# An antibody Fv against a cysteine dioxygenase family protein

The starting design was an antibody Fv that sat across several strands of its target, a cysteine dioxygenase family protein from a Planctomycetota bacterium. All structures and binding effects here were computed rather than measured, and may be mistaken.

Target sequence: MTTSPDPTFAPPIRRLLDRVAAAAKLNDIEATCAGVKAALCEEIVDGGLELPRELVRPASDRYARRLLAKCPDNLFAIVIMVWGTGQGTPIHDHAGKWCVECVYDGRIKVTSYDRLEETETTARFRAEDVVFAEKGNAGALIPPRDYHVIENAREAPSVTIHVYGGEMDGCHAFFPLEADCYEKKWCDLCYTPIE

Starting Fv: VH: QVQLVQSGAELKKPGSSVKVSCKASGYTSFSSLYNWVKQAPGQGLEWIGRILTGFGKRHYNQDFKDKATLTVDKSTNTAYMELSSLRSEDTAVYYCARVAIGSKEDWGQGTLVTVSS VL: DIQMTQSPSTLSASVGDRVTITCKASENNPIFRSWYQQKPGKAPKLLIYGYSFLGTGVPSRFSGSGSGTDFTLTISSLQPDDFATYYCGQNDPEGRTFGQGTKVEVK

A model of the two together, with the target as the first chain:
């Protein structure tokens, strides 16, 4: 397992990568998520973490999703999400991976959901909690209780950092059909181009 | 609580078009599913189509794909259905119905469209 | 191409009667089954969804049952407010289908 940071990363990003790697090696998923959460919050608030400008540019037609770093052993991946005005997600899961999310800049509304029933093509959900999060606020999402919606909650772009327990190239997304019932679809996740 | 208010009754000549609006009031989520339903005088319910906001998907009943065009204005939370080349058999009450993330299905009050020569 | 066949088309009943309306879908797919109530001049109201779940504010005298292609709406004791037309329905990713309706009339 490599502990050497990419030499092109600024020191705060290198520290974040090292701290996330150390947490990902723990044999307790709650301890891993707690370690990643602490790393994100501390480096964003106190550590001078600055993301490259090309990773934080909003996209016009949907949120942007860009890879910051991926562990060579695929123990974790760090993804930058950029939410333009009025952008958000459907209800979705995280493909069986743990996830820690932290606000880098802006304000986000997060609604968590309980899954009531599920078939191969449908699901029922009930809203559980609504949280508004700002810079340095973080949350962990551990399957099977990882269904949520993220929405930008201000009139300017917001940016979040997401750490997954391995590269996430798809997830289930859930689209409204009737009352509290949703269509279940597998959605491929791609990275937004860097310009 | 979301309420759906539809535009008022329309009297149209054959061959013209009409655009029916359906405005959602109150809190709305990033994405909503709007369905449109036709009910001709003395008849049952007939599904026209639907539009999912936020992700840009439309589905039409095959019988209406050359008749109806569904759009949404996100800035005003208003769904629209345009009916073209109106004929007497298009005389009906038209309903919109909305499903949003975390809510139950809501129906508008209906819009009577009358096509007469 | 799912078809919904409702029976009966018209039903005469008195207050207090137990009323049963049946619906048969042409396909047995994992899709949502529902019942709607409509009174003259009013929009339809969702009564039952997911075969048996009550819609918002729906009295407990209404119940739904069934599985696969066959499903049923039951009114355990008909009230004056229940004289209306009832539609079965389904909803899936390809669209919606409604039954032709059952009018429940005063006997």
């Amino acid at each position: 397992m490599t502990t050497s940071p990419d030499p092109t990363f600024a020191p705060p990003i290198r520290r974040l990568l090292d701290r996330v790697a150390a947490a990902a090696k723990l044999n307790d998923i709650e301890a891993t998520c707690a370690g990643v959460k602490a790393a994100l919050c501390e480096e964003i608030v106190d550590g001078g973490l600055e993301l490259p400008r090309e990773l934080v540019r909003p996209a016009s037609d949907r949120y942007a999703r860009r890879l910051l770093a991926k562990c060579p052993d695929n123990l974790f991946a760090i993804v930058i999400m950029v939410w333009g005005t009025g952008q958000g997600t459907p209800i979705h899961d995280h493909a069986g991976k743990w996830c820690v999310e932290c606000v880098y800049d802006g304000r986000i509304k997060v609604t968590s959901y309980d899954r009531l029933e599920e078939t191969e093509t449908t699901a029922r959900f009930r809203a559980e909690d609504v949280v508004f999060a700002e810079k340095g606020n973080a949350g962990a999402l551990i399957p099977p209780r990882d269904y949520h919606v993220i929405e930008n909650a201000r009139e300017a772009p917001s940016v979040t950092i997401h750490v997954y327990g391995g590269e996430m190239d798809g997830c289930h997304a859930f689209f409204p059909l009737e009352a509290d019932c949703y269509e279940k679809k597998w959605c491929d996740l791609c990275y937004t181009p860097i310009e | 609580q979301v309420q759906l208010v539809q535009s008022g009754a329309e009297l149209k000549k054959p061959g013209s078009s009409v655009k029916v609006s359906c405005k959602a009031s109150g809190y709305t989520s990033f994405s909503s599913l709007y369905n449109w339903v036709k009910q001709a005088p003395g008849q049952g319910l007939e599904w026209i189509g639907r539009i999912l906001t936020g992700f840009g998907k439309r589905h039409y009943n095959q019988d209406f794909k050359d008749k109806a065009t569904l759009t949404v204005d996100k800035s005003t939370n208003t769904a629209y259905m345009e009916l073209s080349s109106l004929r007497s058999e298009d005389t009906a009450v038209y309903y919109c119905a909305r499903v949003a993330i975390g809510s139950k299905e809501d129906w508008g009050q209906g819009t009577l469209v009358t096509v007469s020569s | 191409d799912i078809q919904m066949t409702q029976s009966p088309s018209t039903l005469s009943a008195s207050v207090g009667d137990r009323v049963t309306i049946t619906c048969k879908a042409s396909e047995n797919n994992p899709i949502f089954r529902s019942w709607y109530q409509q009174k003259p001049g009013k929009a339809p109201k969702l009564l039952i969804y997911g075969y048996s779940f009550l819609g918002t504010g729906v009295p407990s005298r209404f119940s739904g049952s069934g599985s696969g292609t066959d499903f049923t709406l039951t009114i355990s004791s008909l009230q004056p407010d229940d004289f209306a037309t009832y539609y079965c329905g389904q909803n899936d990713p390809e669209g919606r289908t409604f039954g032709q309706g059952t009018k429940v009339e005063v006997k």

Numbering runs sequentially along each chain, without an antibody numbering scheme. Binder residues are labelled heavy or light, and all others belong to the target.

Both chains converged on the stretch from Phe175 to Lys185. Heavy Leu52 and Phe55 lay against Phe175, while heavy Leu33 and Val99 covered Pro176 and Leu177. Light Phe32 and Tyr49 met Cys181, the tyrosine also hydrogen-bonding to Asp180. To one side, heavy Phe30 rested on the loop from Gly86 to Thr89. Each mutant was compared with the parent, meaning the best design up to that point.

## The light chain around Cys181

Light p.Phe32Tyr with light p.Tyr49His was predicted to impair binding severely. In the parent, light Phe32 packed against Thr122, Leu177 and Cys181, and light Tyr49 against Ala179, Asp180 and Cys181. The mutant could not be placed reliably on the target. Making both rings more polar may have weakened this patch, but neither could be blamed individually.

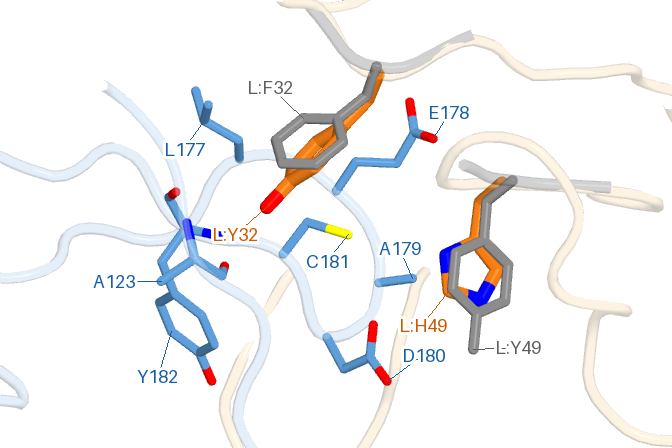
Light p.Phe32Tyr and p.Tyr49His laid onto the parent's pose near Leu177, Asp180 and Cys181, with old side chains gray, new ones orange and target residues blue. Here and below, any dashes link polar atoms that lie close in one sampled model; the description keeps to bonds found in a majority of the models.

## The heavy-chain loops and their flanks

Together, heavy p.Ser31Asn, p.Leu33Thr, p.Leu52Asn and p.Gly54Phe were predicted to improve binding. Heavy Ser31 and Gly54 had made no lasting contact. Now heavy Asn31 reached Pro176, and heavy Phe54 packed against Tyr63, Pro90 and Phe175. Heavy Thr33 kept the leucine's contact with Pro176 and added a hydrogen bond to its backbone, while heavy Asn52 stayed on Phe175.

Nearby, heavy Phe55 traded Pro90 for Arg62 and Cys187, and heavy Phe30 lost its backbone hydrogen bond to Glu151. Adding a ring among aromatic and proline side chains plausibly helped, as did satisfying a backbone group, though the contributions could not be separated. This mutant became the parent.

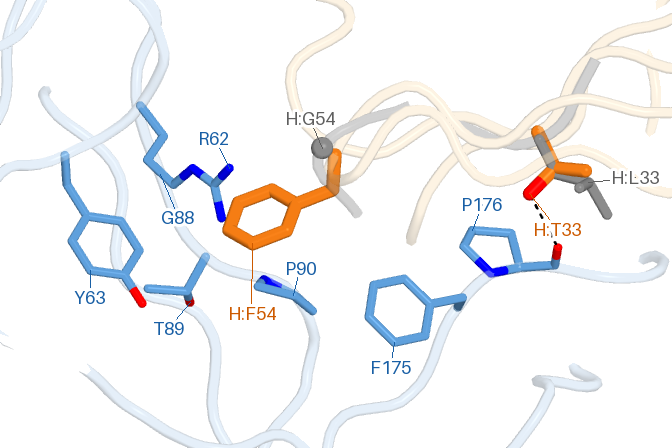
Heavy p.Gly54Phe and p.Leu33Thr, with the two binders superposed, beside Tyr63, Pro90, Phe175 and Pro176.

A mutant combining heavy p.Tyr27Gln and p.Thr33Val with light p.Tyr49Ala and p.Phe53Tyr was predicted to impair binding greatly. The parent had hydrogen bonds from heavy Tyr27 to Glu151 and from heavy Thr33 to the Pro176 backbone. Light Tyr49 covered Ala179 and Asp180, and light Phe53 lay on Arg124. No dependable pose emerged for the mutant. Valine lacks threonine's hydroxyl and alanine lacks tyrosine's ring, so several supports may have gone at once.

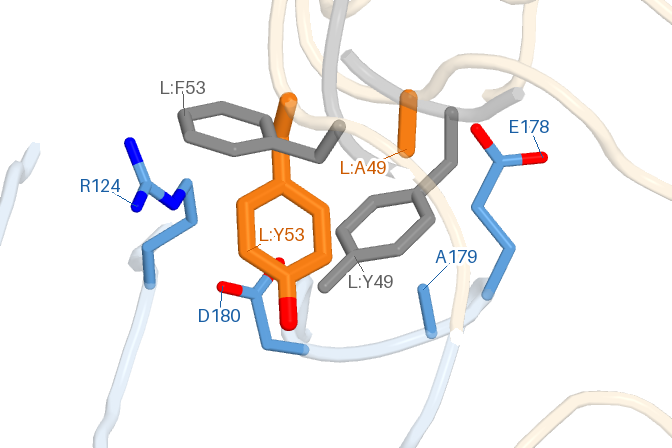
Light p.Tyr49Ala and p.Phe53Tyr near Arg124, Ala179 and Asp180.

On its own, heavy p.Lys57Glu was predicted to improve binding. The lysine had lain against Lys185, putting two positive charges together. Glutamate made a salt bridge there instead, and heavy Arg50 gained another with Glu183. Turning repulsion into attraction was the likely explanation, and the substitution was carried forward.

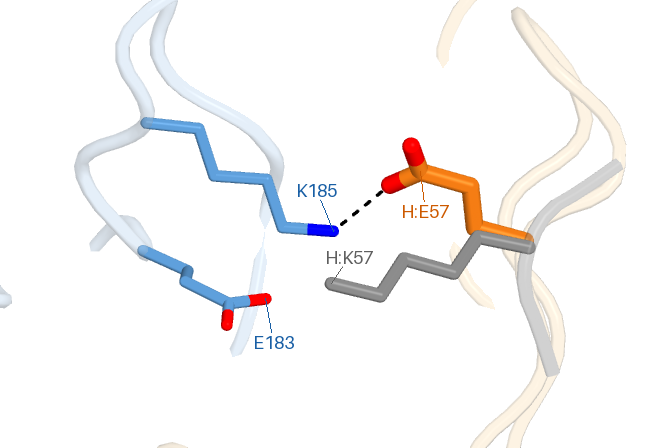
Heavy p.Lys57Glu with Glu183 and Lys185.

Heavy p.Ala100Pro was predicted to impair binding sharply. Alanine and proline both merely grazed Pro176, and the only contact lost was between heavy Phe54 and Arg62. That hardly explained so large an effect. Proline restricts the backbone and removes an amide hydrogen, so it may have strained CDR-H3.

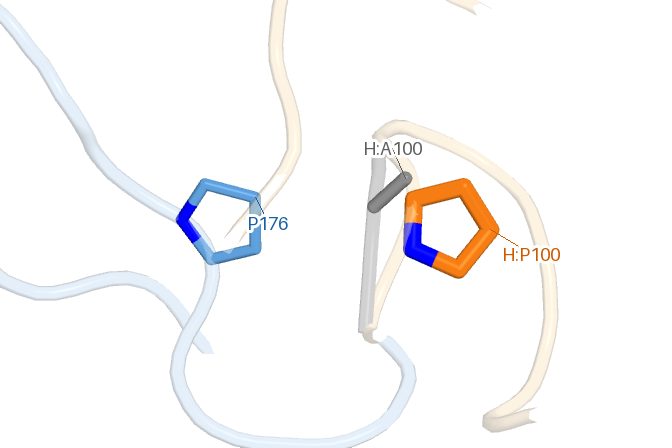
Heavy p.Ala100Pro next to Pro176.

## Light position 32, between Arg124 and the acidic residues

Light p.Phe32Arg was predicted to leave binding essentially unchanged. The phenylalanine had packed on Thr122 and Cys181. Arginine kept Cys181 and formed salt bridges with Glu117 and Glu178, but also pressed against the positive Arg124. Attraction and repulsion perhaps cancelled, and the parent was retained.

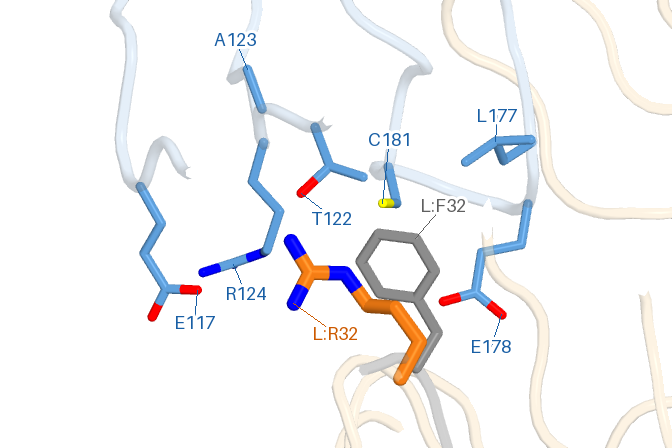
Light p.Phe32Arg among Glu117, Arg124, Glu178 and Cys181.

The opposite charge, light p.Phe32Glu, was predicted to impair binding. Glutamate paired with Arg124 and still touched Cys181, but it gave up Thr122, lay against Glu178 and came close to Asp180. An extra carboxylate in such acidic surroundings probably cost more than the salt bridge returned.

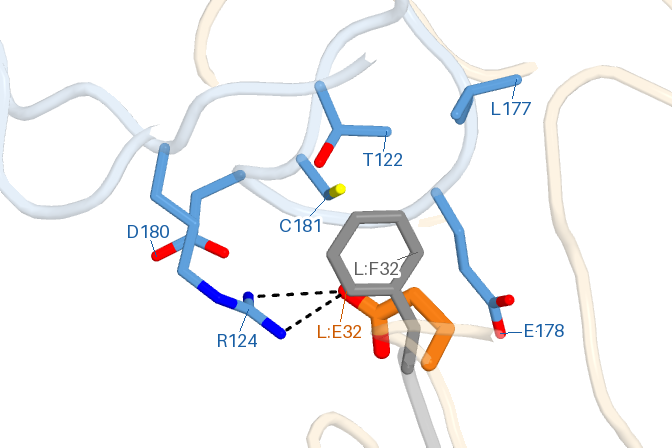
Light p.Phe32Glu among Arg124, Glu178, Asp180 and Cys181.

With light p.Phe32Ile, binding was predicted to stay about the same. Isoleucine left Thr122 and packed on Leu177, Glu178 and Cys181. Light Ile31 also reached Cys181, while heavy Val99 lost Leu177. The position apparently did not need an aromatic ring, but the parent kept its phenylalanine.

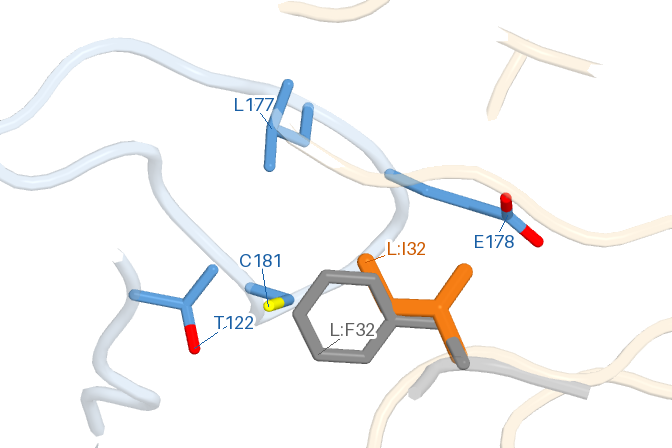
Light p.Phe32Ile with Thr122, Leu177, Glu178 and Cys181.

## Heavy position 31 and the light chain around Glu178

Heavy p.Asn31His was predicted to impair binding. In the current parent, the asparagine packed on Pro90 and Pro176 and hydrogen-bonded to the Phe174 backbone. Histidine did none of this, touching Gly88 instead. Heavy Phe30 shifted from Thr89 to Gly86, and heavy Lys74 lost a salt bridge with Asp61. The compact amide seemed to fit where a larger side chain could not.

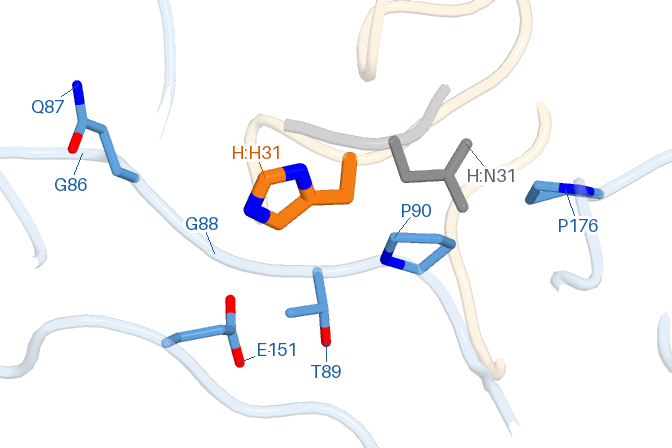
Heavy p.Asn31His near Gly88, Thr89, Pro90 and Pro176.

Combining heavy p.Asn31Arg with light p.Ser34Lys, p.Tyr49Asn and p.Pro93Val was predicted to impair binding. Heavy Arg31 abandoned the asparagine's contacts for a salt bridge with Glu151. Light Lys34 paired with Glu178, which the serine had only brushed, and light Asn49 hydrogen-bonded to Glu178 in place of the tyrosine's packing on Ala179. Light Val93 kept Glu183 but exchanged Thr122 and Leu177 for Thr121.

Heavy Phe54 also lost Arg62 and Tyr63, and heavy Glu105 came near the like charge of Glu178. The new polar contacts apparently did not make up for these costs.

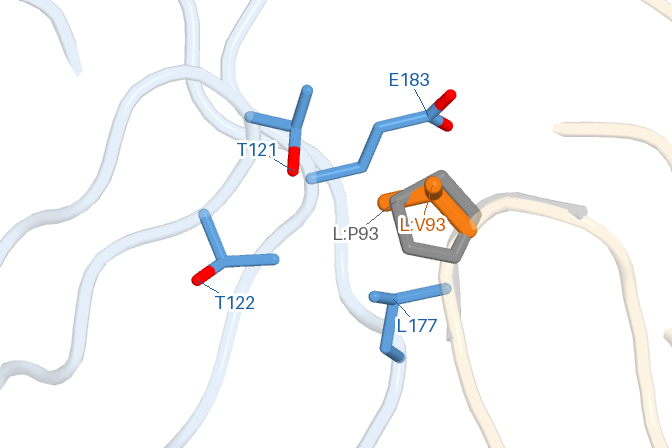
Light p.Pro93Val with Thr121, Thr122, Leu177 and Glu183.

The pair light p.Phe32Glu and p.Asn91Tyr was predicted to impair binding heavily. Light Glu32 again bridged to Arg124, without the phenylalanine's packing. Light Asn91 had hydrogen-bonded to the Leu177 backbone, whereas the tyrosine packed on Leu177 and Glu178 and bonded to the Glu178 backbone. Light Tyr36 gained a hydrogen bond to Glu178, but heavy Glu105 approached that same acid, and the heavy-chain contacts with Asp61 and Arg62 weakened. Since the glutamate alone had been less damaging, the bulky tyrosine probably added to the penalty.

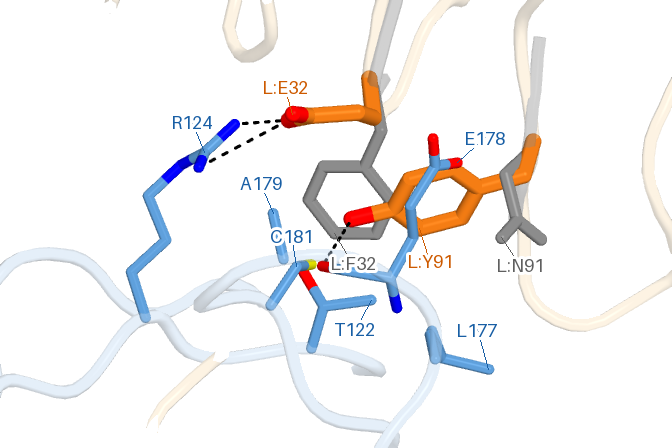
Light p.Phe32Glu and p.Asn91Tyr near Arg124, Leu177, Glu178 and Cys181.

## CDR-H3 and its neighbours along Phe175 to Lys185

Heavy p.Ile101Asp with light p.Phe32Leu was predicted to improve binding. Heavy Ile101 had packed on Ile91 and Tyr113, and the aspartate gave these up for a hydrogen bond to Tyr182. Light Leu32 kept Cys181 but not Thr122. Heavy Lys104 settled onto Ala179, while heavy Asn31 lost Pro176. The neutral result with isoleucine at light position 32 hinted that the aspartate mattered more, but neither substitution was tested alone. Both passed into the new parent.

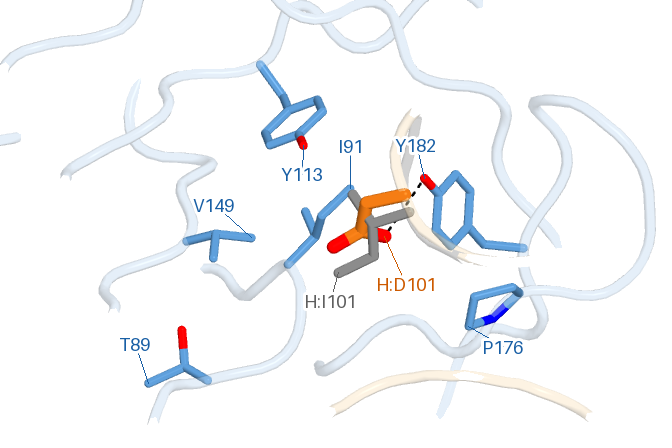
Heavy p.Ile101Asp with Ile91, Tyr113 and Tyr182.

Light p.Tyr49Asn together with light p.Asp92Glu was predicted to impair binding. Light Asn49 scarcely reached Ala179, where the tyrosine had packed, and light position 92 only skimmed Leu177 with either acid. Heavy Lys104 lost its packing on Ala179, and heavy Val99 on Leu177. Removing the ring was the likelier cause, perhaps by loosening the neighbouring CDR-H3.

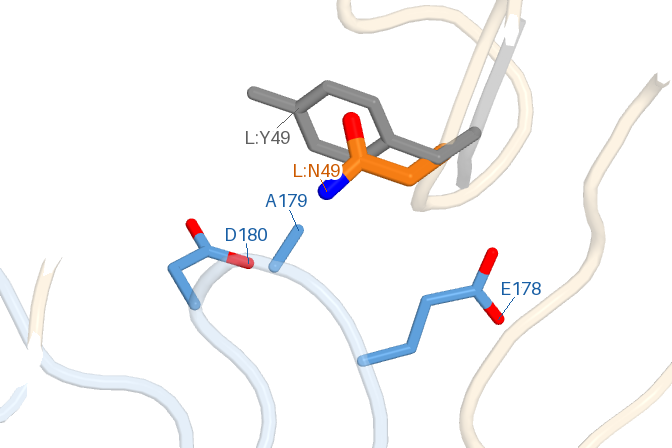
Light p.Tyr49Asn beside Glu178, Ala179 and Asp180.

The single substitution heavy p.Lys104Trp was predicted to impair binding. The lysine had packed on Ala179 and made a backbone-to-backbone hydrogen bond with it, while tryptophan held no stable contact. The hydrogen bond to Tyr182 also passed from heavy Asp101 to the backbone of heavy Gly102. The indole may have been too bulky for the loop to keep its position.

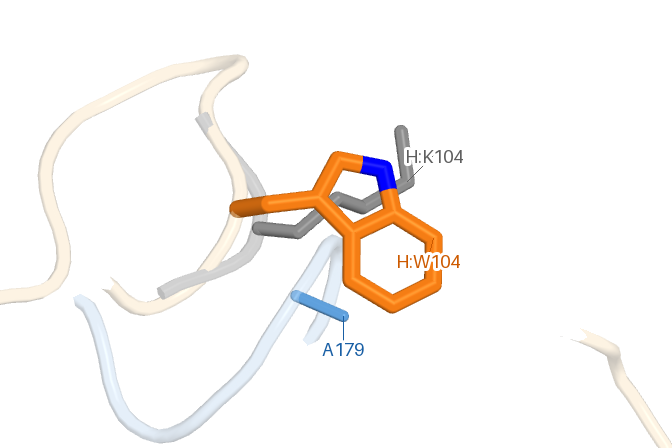
Heavy p.Lys104Trp beside Ala179.

A mutant carrying heavy p.Thr33Lys, p.Asn52Leu and p.Glu57Asp with light p.Asn91His was predicted to impair binding drastically. Heavy Lys33 kept the hydrogen bond to the Pro176 backbone and gained a salt bridge with Glu183, but lost the threonine's packing. Heavy Leu52 touched Lys185 as well as Phe175, and heavy Asp57 preserved the salt bridge to Lys185. Light His91 lost the asparagine's bond to the Leu177 backbone.

Elsewhere, heavy Arg50 came close to the like charge of Lys185, and heavy Asp101 let go of Tyr182. New backbone hydrogen bonds from heavy Ser103 and Glu105 apparently did not compensate, and no single cause could be isolated.

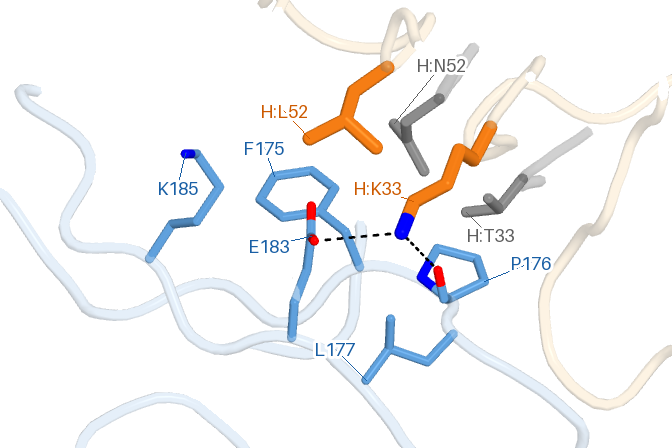
Heavy p.Thr33Lys and p.Asn52Leu with Phe175, Pro176, Glu183 and Lys185.

## The assembled interface

The best design carried heavy p.Ser31Asn, p.Leu33Thr, p.Leu52Asn, p.Gly54Phe, p.Lys57Glu and p.Ile101Asp, plus light p.Phe32Leu. It was predicted to bind far better than the starting Fv, with a confidently modelled interface.

Final Fv: VH: QVQLVQSGAELKKPGSSVKVSCKASGYTSFNSTYNWVKQAPGQGLEWIGRINTFFGERHYNQDFKDKATLTVDKSTNTAYMELSSLRSEDTAVYYCARVADGSKEDWGQGTLVTVSS VL: DIQMTQSPSTLSASVGDRVTITCKASENNPILRSWYQQKPGKAPKLLIYGYSFLGTGVPSRFSGSGSGTDFTLTISSLQPDDFATYYCGQNDPEGRTFGQGTKVEVK

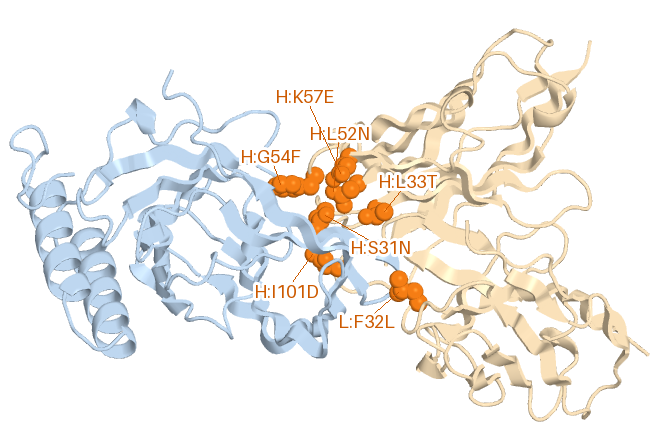
The whole final complex, with the target pale blue, the binder pale orange and side chains that differ from the start as orange spheres.

## What the target asked of a binder

The predictions favored compact polar side chains that hydrogen-bonded to the target's backbone: heavy Asn31 to Phe174, heavy Thr33 to Pro176 and light Asn91 to Leu177. Around these, they favored packing, with heavy Phe54 and Phe55 on Phe175, heavy Phe30 on the Gly88 loop, heavy Val99 along Pro176 to Ala179 and light Tyr49 on Ala179. Several of these preferences rested on combined substitutions or on residues never varied.

The clearest single gain came from an acid at heavy position 57, facing Lys185. The best design also paired heavy Arg50 with Glu183, heavy Asp101 with Tyr182 and the heavy Lys104 backbone with Ala179. Light position 32 accepted nonpolar side chains against Cys181 and tolerated arginine.

The predictions argued against a positive charge facing Lys185, glutamate at light position 32, proline at heavy position 100 and tryptophan at heavy position 104. Mutants that enlarged heavy Asn31 or light Asn91, or replaced light Tyr49, all fared worse. A new salt bridge was no assurance of better predicted binding when it displaced packing or brought like charges together.